# Side-chain swaps in a minibinder against a colicin D immunity protein domain

The target is a colicin D immunity protein domain-containing protein.

Target sequence: MSIDLINLAKSAAKKEITADDFETKFFEGWRLEGESGVLAKDSKNIADCLYVIFDLAERYTSHPDRESYELDERALRAELEKALKNHGFL

Starting binder: SFKELYDAMNNLYDELDAKIQEAAKNAKSVDEFKRIAESLVNMFIERFGGSRESIDAAMYAGLLISKLIKLARQLAWDMRQ

The predicted pose of the binder on its target:
């Protein structure tokens, strides 16, 4: 279920997994849930939240030479927390 | 069907992802890598860009583009070292 992706984002926001681990697992999970039809069954609120999280994960980089639009681990966690709160998951 | 479309997107994504990573290992310059990787990304866009699920296809293409950008940056960094 797409709630597993929400829970993955919660874990990252709470520092329970690394940002690199989150990035890898989120995109793998997203592709699998699309393939299995789970994403198609999401409520609008879940789907909208996952769109925001997808964008955040895509902008994350561990590289020290990051662009201004890119996120380091601290920024990623803060933005994940904000997105989760804005959609009622925190 | 949704399943057949997502299966096809995932299969091509996995193939192109592997080829982009191999190009990063073998490229003699950042510019050479970018040209190869852009061609590979364009293959995905040409195959799925007009599909019924064009938003999801765009998200897959975005993942490949993000990988291109990050690998090009890493390659430039490695060549400077």

All structures and binding changes described here are computed predictions, not measurements.

## 1. L63S and K70R

With L63S and K70R, predicted binding goes down. In the binder's third helix, Leu63 rests against target Phe27 and Phe54, while Lys70 forms a salt bridge with target Glu23. The variant cannot be placed reliably, but serine probably covers those aromatic rings poorly. The starting binder remains the working design.

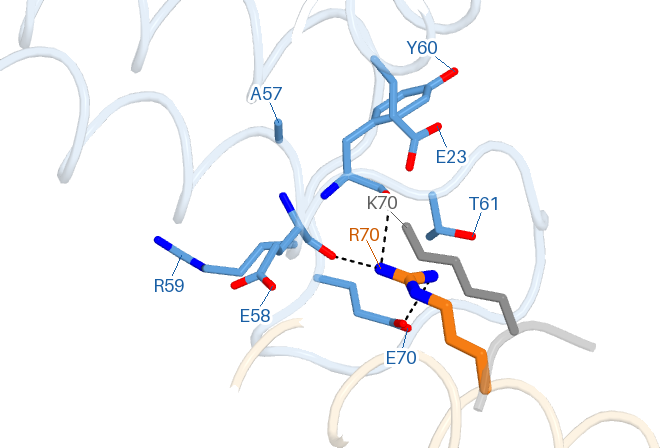
K70R near target Glu23, Glu58 and Tyr60, with the old side chain gray, the new one orange and target residues blue. Throughout, dashed lines are the polar contacts of just the one model drawn; the text follows the consensus of the predictions, so the two can differ.

## 2. N10Y and L63M

After N10Y and L63M, the binder is expected to lose affinity. Its Asn10, in the first helix, hydrogen-bonds to the side chain and backbone of target Arg31. Tyrosine may be too long to do the same, although the new geometry is uncertain and methionine could also contribute.

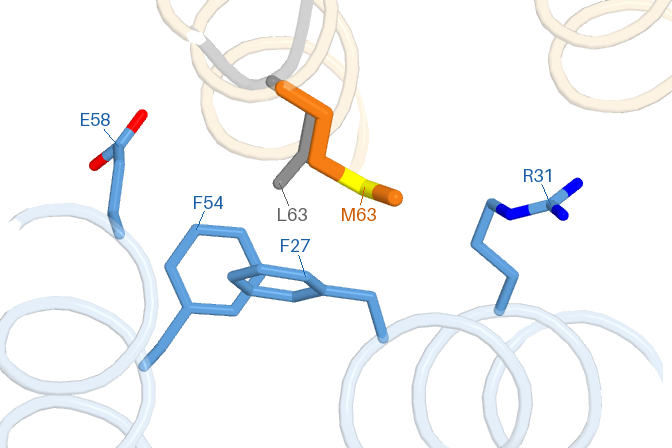
L63M, overlaid on the earlier pose, near target Phe27 and Phe54.

## 3. Y6F, N10H and I69M

Applied to the working design, Y6F, N10H and I69M disfavor predicted binding. Binder Tyr6 lies against target Gly34 and Glu35, whereas binder Ile69 only grazes target Tyr69. No dependable structure emerges, but histidine may disrupt the hydrogen bonds at position 10.

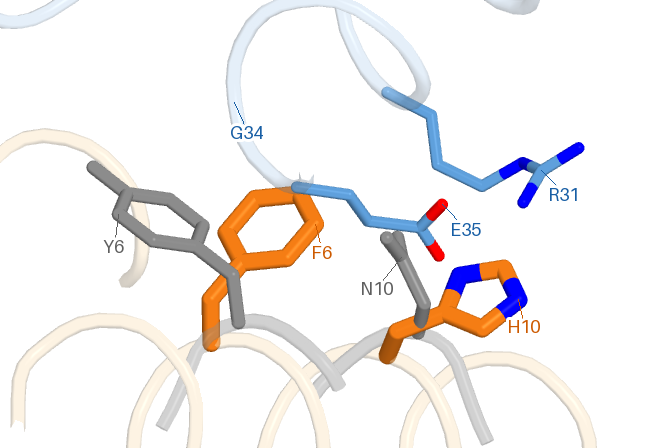
Y6F and N10H beside target Arg31, Gly34 and Glu35.

## 4. Y13D and R73W

The model suggests that Y13D and R73W leave affinity far lower than before. Binder Tyr13 leans on target Arg31, and binder Arg73 hydrogen-bonds to target Thr61 and pairs with Glu70. The new contacts are unresolved, but losing both a packing ring and a complementary charge could explain the drop.

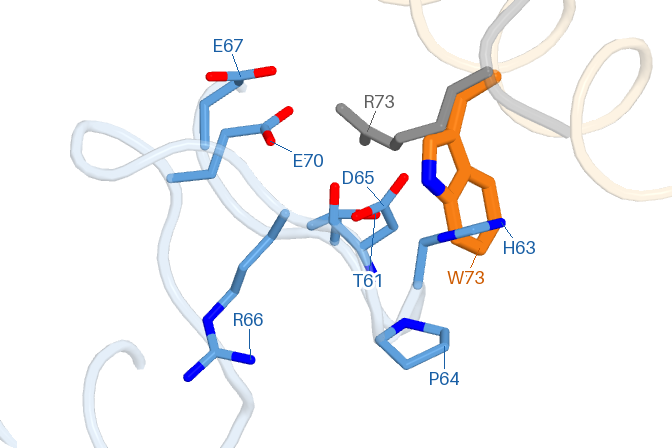
R73W, overlaid on the earlier pose, near target Thr61, Asp65 and Glu70.

## 5. N10D, D31E and I69E

With N10D, D31E and I69E, modelled binding goes down. Binder Asp31, in the second helix, has no lasting target contact, and Ile69 is peripheral. The variant's placement is uncertain, but aspartate's inability to donate hydrogen bonds as the Asn10 amide can may matter.

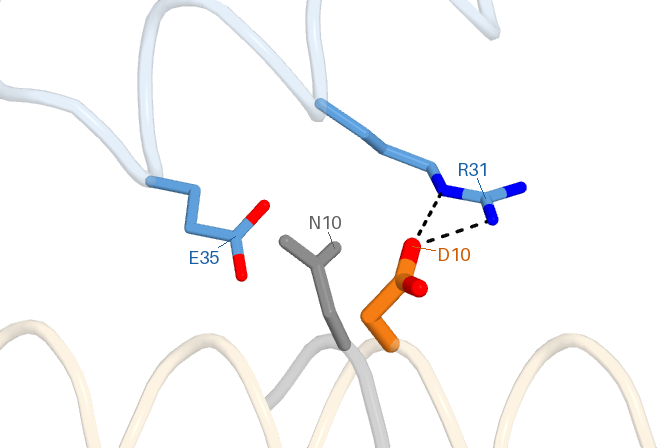
N10D beside target Arg31 and Glu35.

## 6. N10D, Q74R and W77Y

After N10D, Q74R and W77Y, the binder shows a predicted loss in affinity. Near the end of its third helix, Trp77 contacts target His63, which binder Gln74 just brushes. N10D is again a suspect, though the swaps are not separated and no trustworthy pose helps distinguish them.

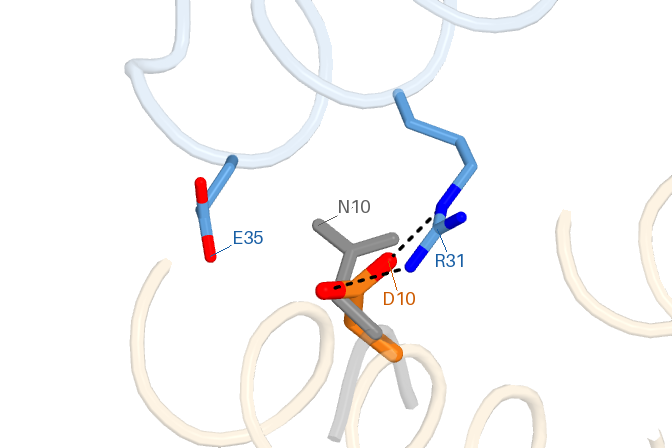
N10D with target Arg31 and Glu35.

## 7. D56L, L63T and I69M

Applied to the working design, D56L, L63T and I69M strongly disfavor computed binding. Of these third-helix residues, only Leu63 makes substantial contact. Short, polar threonine may fit poorly against target Phe27 and Phe54, but the complex is too uncertain to show this.

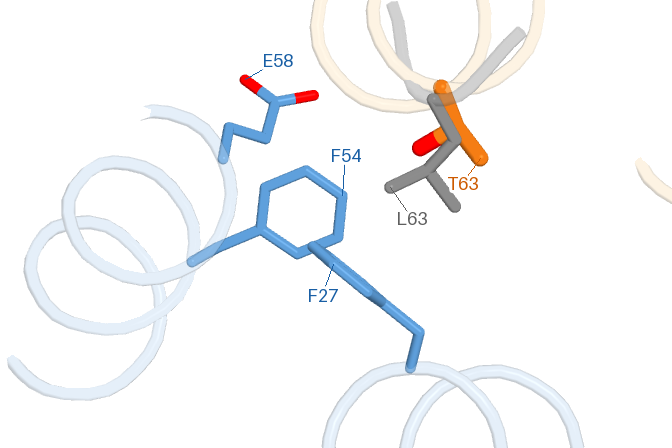
L63T near target Phe27, Phe54 and Glu58.

## 8. F2Y, Y6W and D56Q

The model suggests that F2Y, Y6W and D56Q leave affinity far higher than before. In the binder's first helix, Phe2 has no steady partner, whereas Tyr2 lies against target Gly34, Gly37 and Ala40. Binder Trp6 keeps the contacts with target Gly34 and Glu35 and also reaches Trp30. Both new aromatic residues hydrogen-bond to the Gly34 backbone. Binder Gln56 settles against Trp30, which the aspartate only skims.

Glycine leaves the target backbone accessible, which plausibly suits flat rings bearing hydrogen-bond donors, although no swap can take sole credit. Elsewhere, binder Tyr13 and Tyr60 lose their packing against target Arg31. This variant becomes the working design.

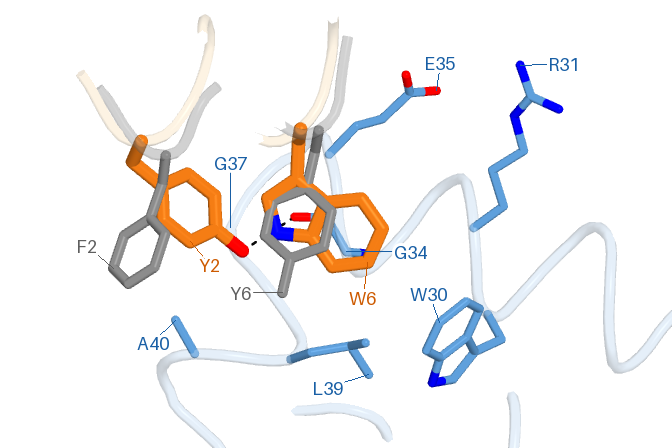
Y6W and F2Y near target Trp30, Gly34, Gly37 and Ala40.

## 9. M59F and W77H

With M59F and W77H, predicted binding falls sharply. Binder Met59, in the third helix, nestles among target Trp30, Tyr51 and Phe54, while binder Trp77 now only grazes target Asp65. The variant has no reliable pose; perhaps a rigid ring cannot fit where flexible methionine does.

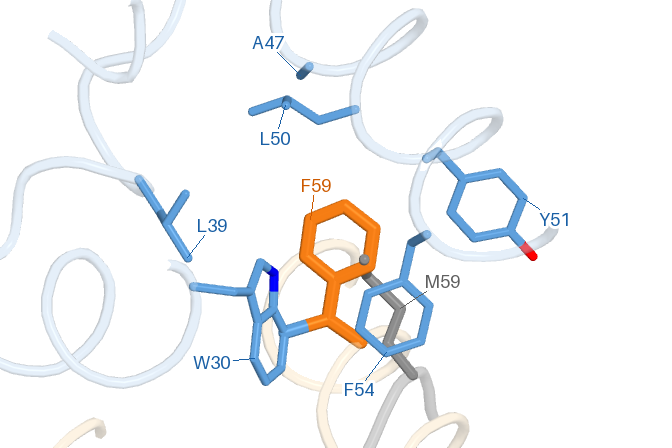
M59F among target Trp30, Tyr51 and Phe54.

## 10. N10L, Y60F and L63I

After N10L, Y60F and L63I, the binder is expected to show a large loss in affinity. Its Leu10 still touches target Arg31 but lacks asparagine's hydrogen bond to Glu35. Binder Phe60 retains contact with target Trp30, while binder Ile63 keeps target Phe54 and trades Phe27 for Trp30. Binder Trp6 also loses its bond to the target Gly34 backbone. The missing hydrogen bonds and shifted packing may both contribute.

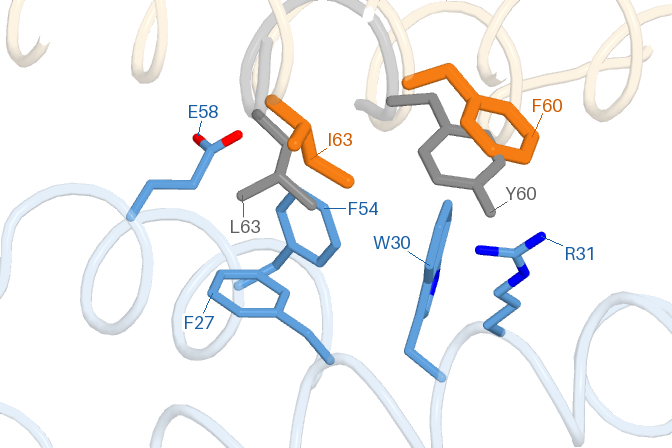
L63I and Y60F near target Phe27, Trp30 and Phe54.

## 11. L12F, Y60M and I69P

Applied to the working design, L12F, Y60M and I69P favor predicted binding. Their own contacts do not explain why: binder position 12 still lacks a steady partner, Met60 meets target Trp30 as tyrosine does, and position 69 stays peripheral. Proline, moreover, usually strains a helix.

The benefit may be indirect, since binder Asn10 exchanges its hydrogen bond to target Glu35 for bonds to Arg31. All three swaps are carried forward.

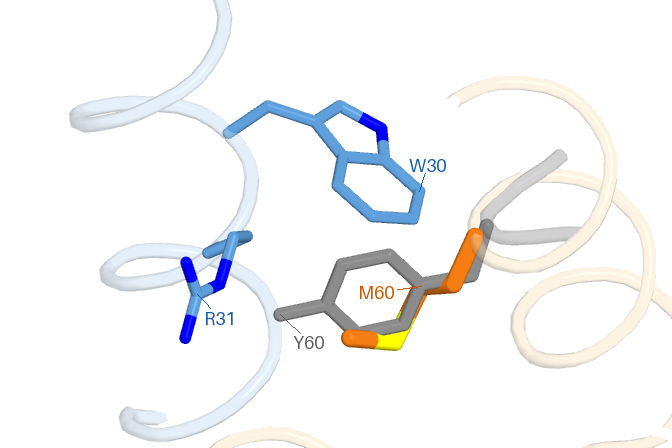
Y60M beside target Trp30 and Arg31.

## 12. D7S and L63Y

The model suggests that D7S and L63Y leave affinity higher than before. Asp7, in the binder's first helix, holds a negative charge near target Glu35; serine replaces this likely repulsion with a hydrogen bond. Binder Tyr63 preserves leucine's contacts with target Phe27 and Phe54, lies against Glu58 and hydrogen-bonds to Glu23.

A ring tipped with a hydroxyl seems suited to this aromatic patch with its acidic rim, though either swap could drive the gain. Both join the working design.

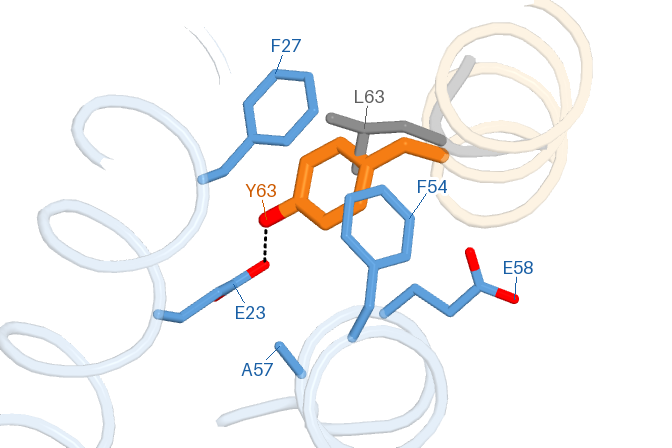
L63Y among target Glu23, Phe27, Phe54 and Glu58.

## 13. N10Y, D14W and Y63G

With N10Y, D14W and Y63G, computed binding drops steeply. The binder gives up the Asn10 amide, the Asp14 salt bridge to target Arg31 and the entire Tyr63 side chain. Any of these could be costly, and the model finds no convincing arrangement for the variant.

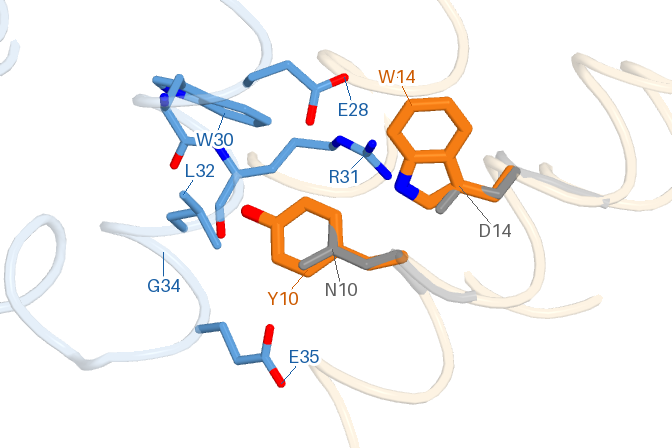
N10Y and D14W, overlaid on the earlier pose, near target Arg31 and Glu35.

## 14. Y2L, W6Y and N10E

After Y2L, W6Y and N10E, the binder shows a large predicted loss in affinity. Its new contacts are uncertain. Leucine lacks tyrosine's hydroxyl for bonding to target Gly34, the smaller ring at position 6 may miss target Trp30 and Leu39, and glutamate may repel target Glu35.

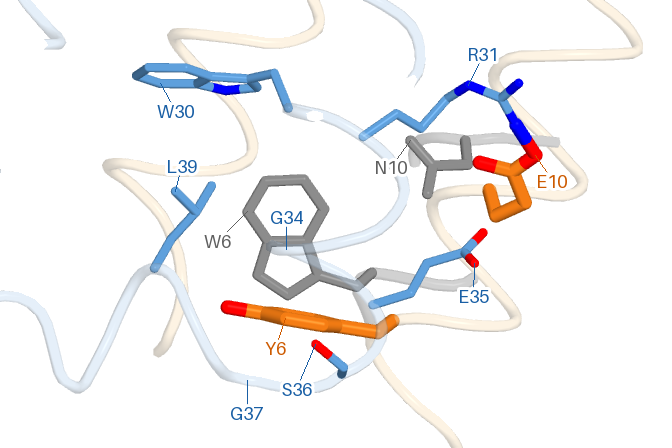
W6Y and N10E near target Trp30, Arg31, Gly34 and Glu35.

## 15. M59K and M60Y

Applied to the working design, M59K and M60Y strongly disfavor modelled binding. Binder Lys59 touches the same target residues as methionine, Trp30, Tyr51 and Phe54, so the penalty may come from burying a charge among rings. Binder Tyr60 adds contact with target Phe27, but binder Asn10 and Ser66 lose hydrogen bonds to the target backbone.

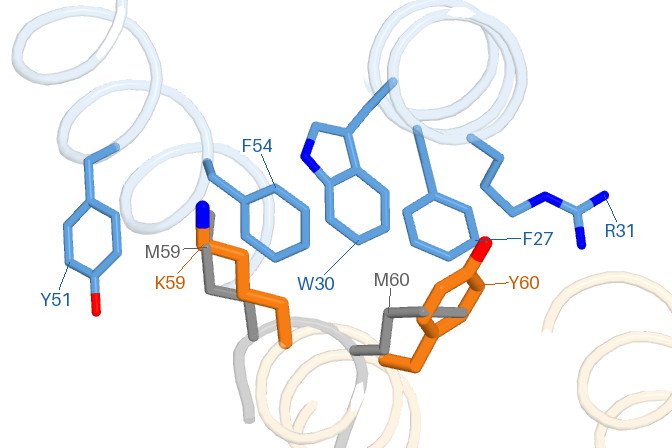
M59K and M60Y among target Phe27, Trp30, Tyr51 and Phe54.

## 16. W6K, Y13W and M59I

The model suggests that W6K, Y13W and M59I leave affinity far lower than before. The swaps remove the binder's broad ring over target Gly34, enlarge the residue against target Phe27 and put a branched side chain beside target Tyr51. Poorer packing is a reasonable inference, though no firm pose supports it.

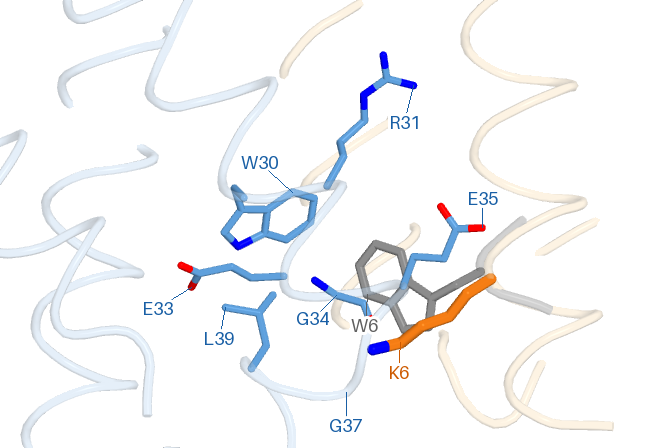
W6K, overlaid on the earlier pose, near target Trp30, Gly34 and Glu35.

## What this target wants from a binder

The best design is variant 12, which carries F2Y, Y6W, D7S, L12F, D56Q, Y60M, L63Y and I69P. Its interface is modelled with confidence, and it is predicted to bind far better than the starting binder.

Final binder: SYKELWSAMNNFYDELDAKIQEAAKNAKSVDEFKRIAESLVNMFIERFGGSRESIQAAMMAGYLISKLPKLARQLAWDMRQ

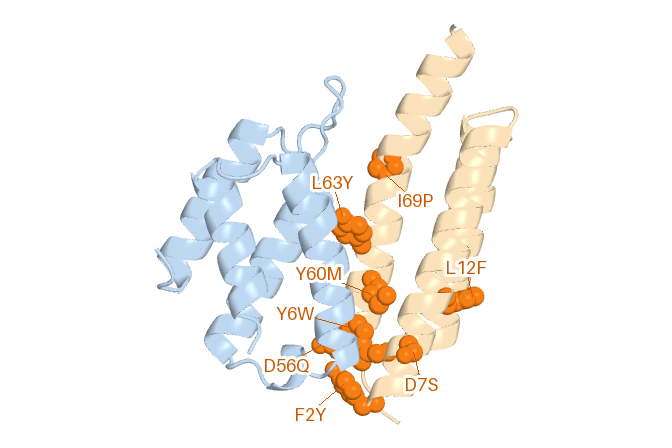
The final complex, with the target pale blue, the binder pale orange and side chains that differ from the start as orange spheres.

Because every variant combines swaps, preferences at single positions are inferences. On the binder's first helix, the predictions favor hydrogen-bonding aromatics, Tyr2 and Trp6, over the backbone around target Gly34. They also favor neutral, polar Ser7 beside target Glu35, and Asn10 and acidic Asp14 at target Arg31.

On the third helix, they favor neutral Gln56 and flexible Met59 and Met60 around target Trp30, with binder Tyr63 covering target Phe27 and Phe54 while reaching Glu23. Binder Lys70 bonds to the target backbone, and binder Arg73 supplies a positive charge for target Glu67 and Glu70.

The predictions argue against replacing binder Asn10, putting charged, branched or aromatic residues at position 59, shrinking positions 6 or 63, or removing the charges at positions 14 and 73.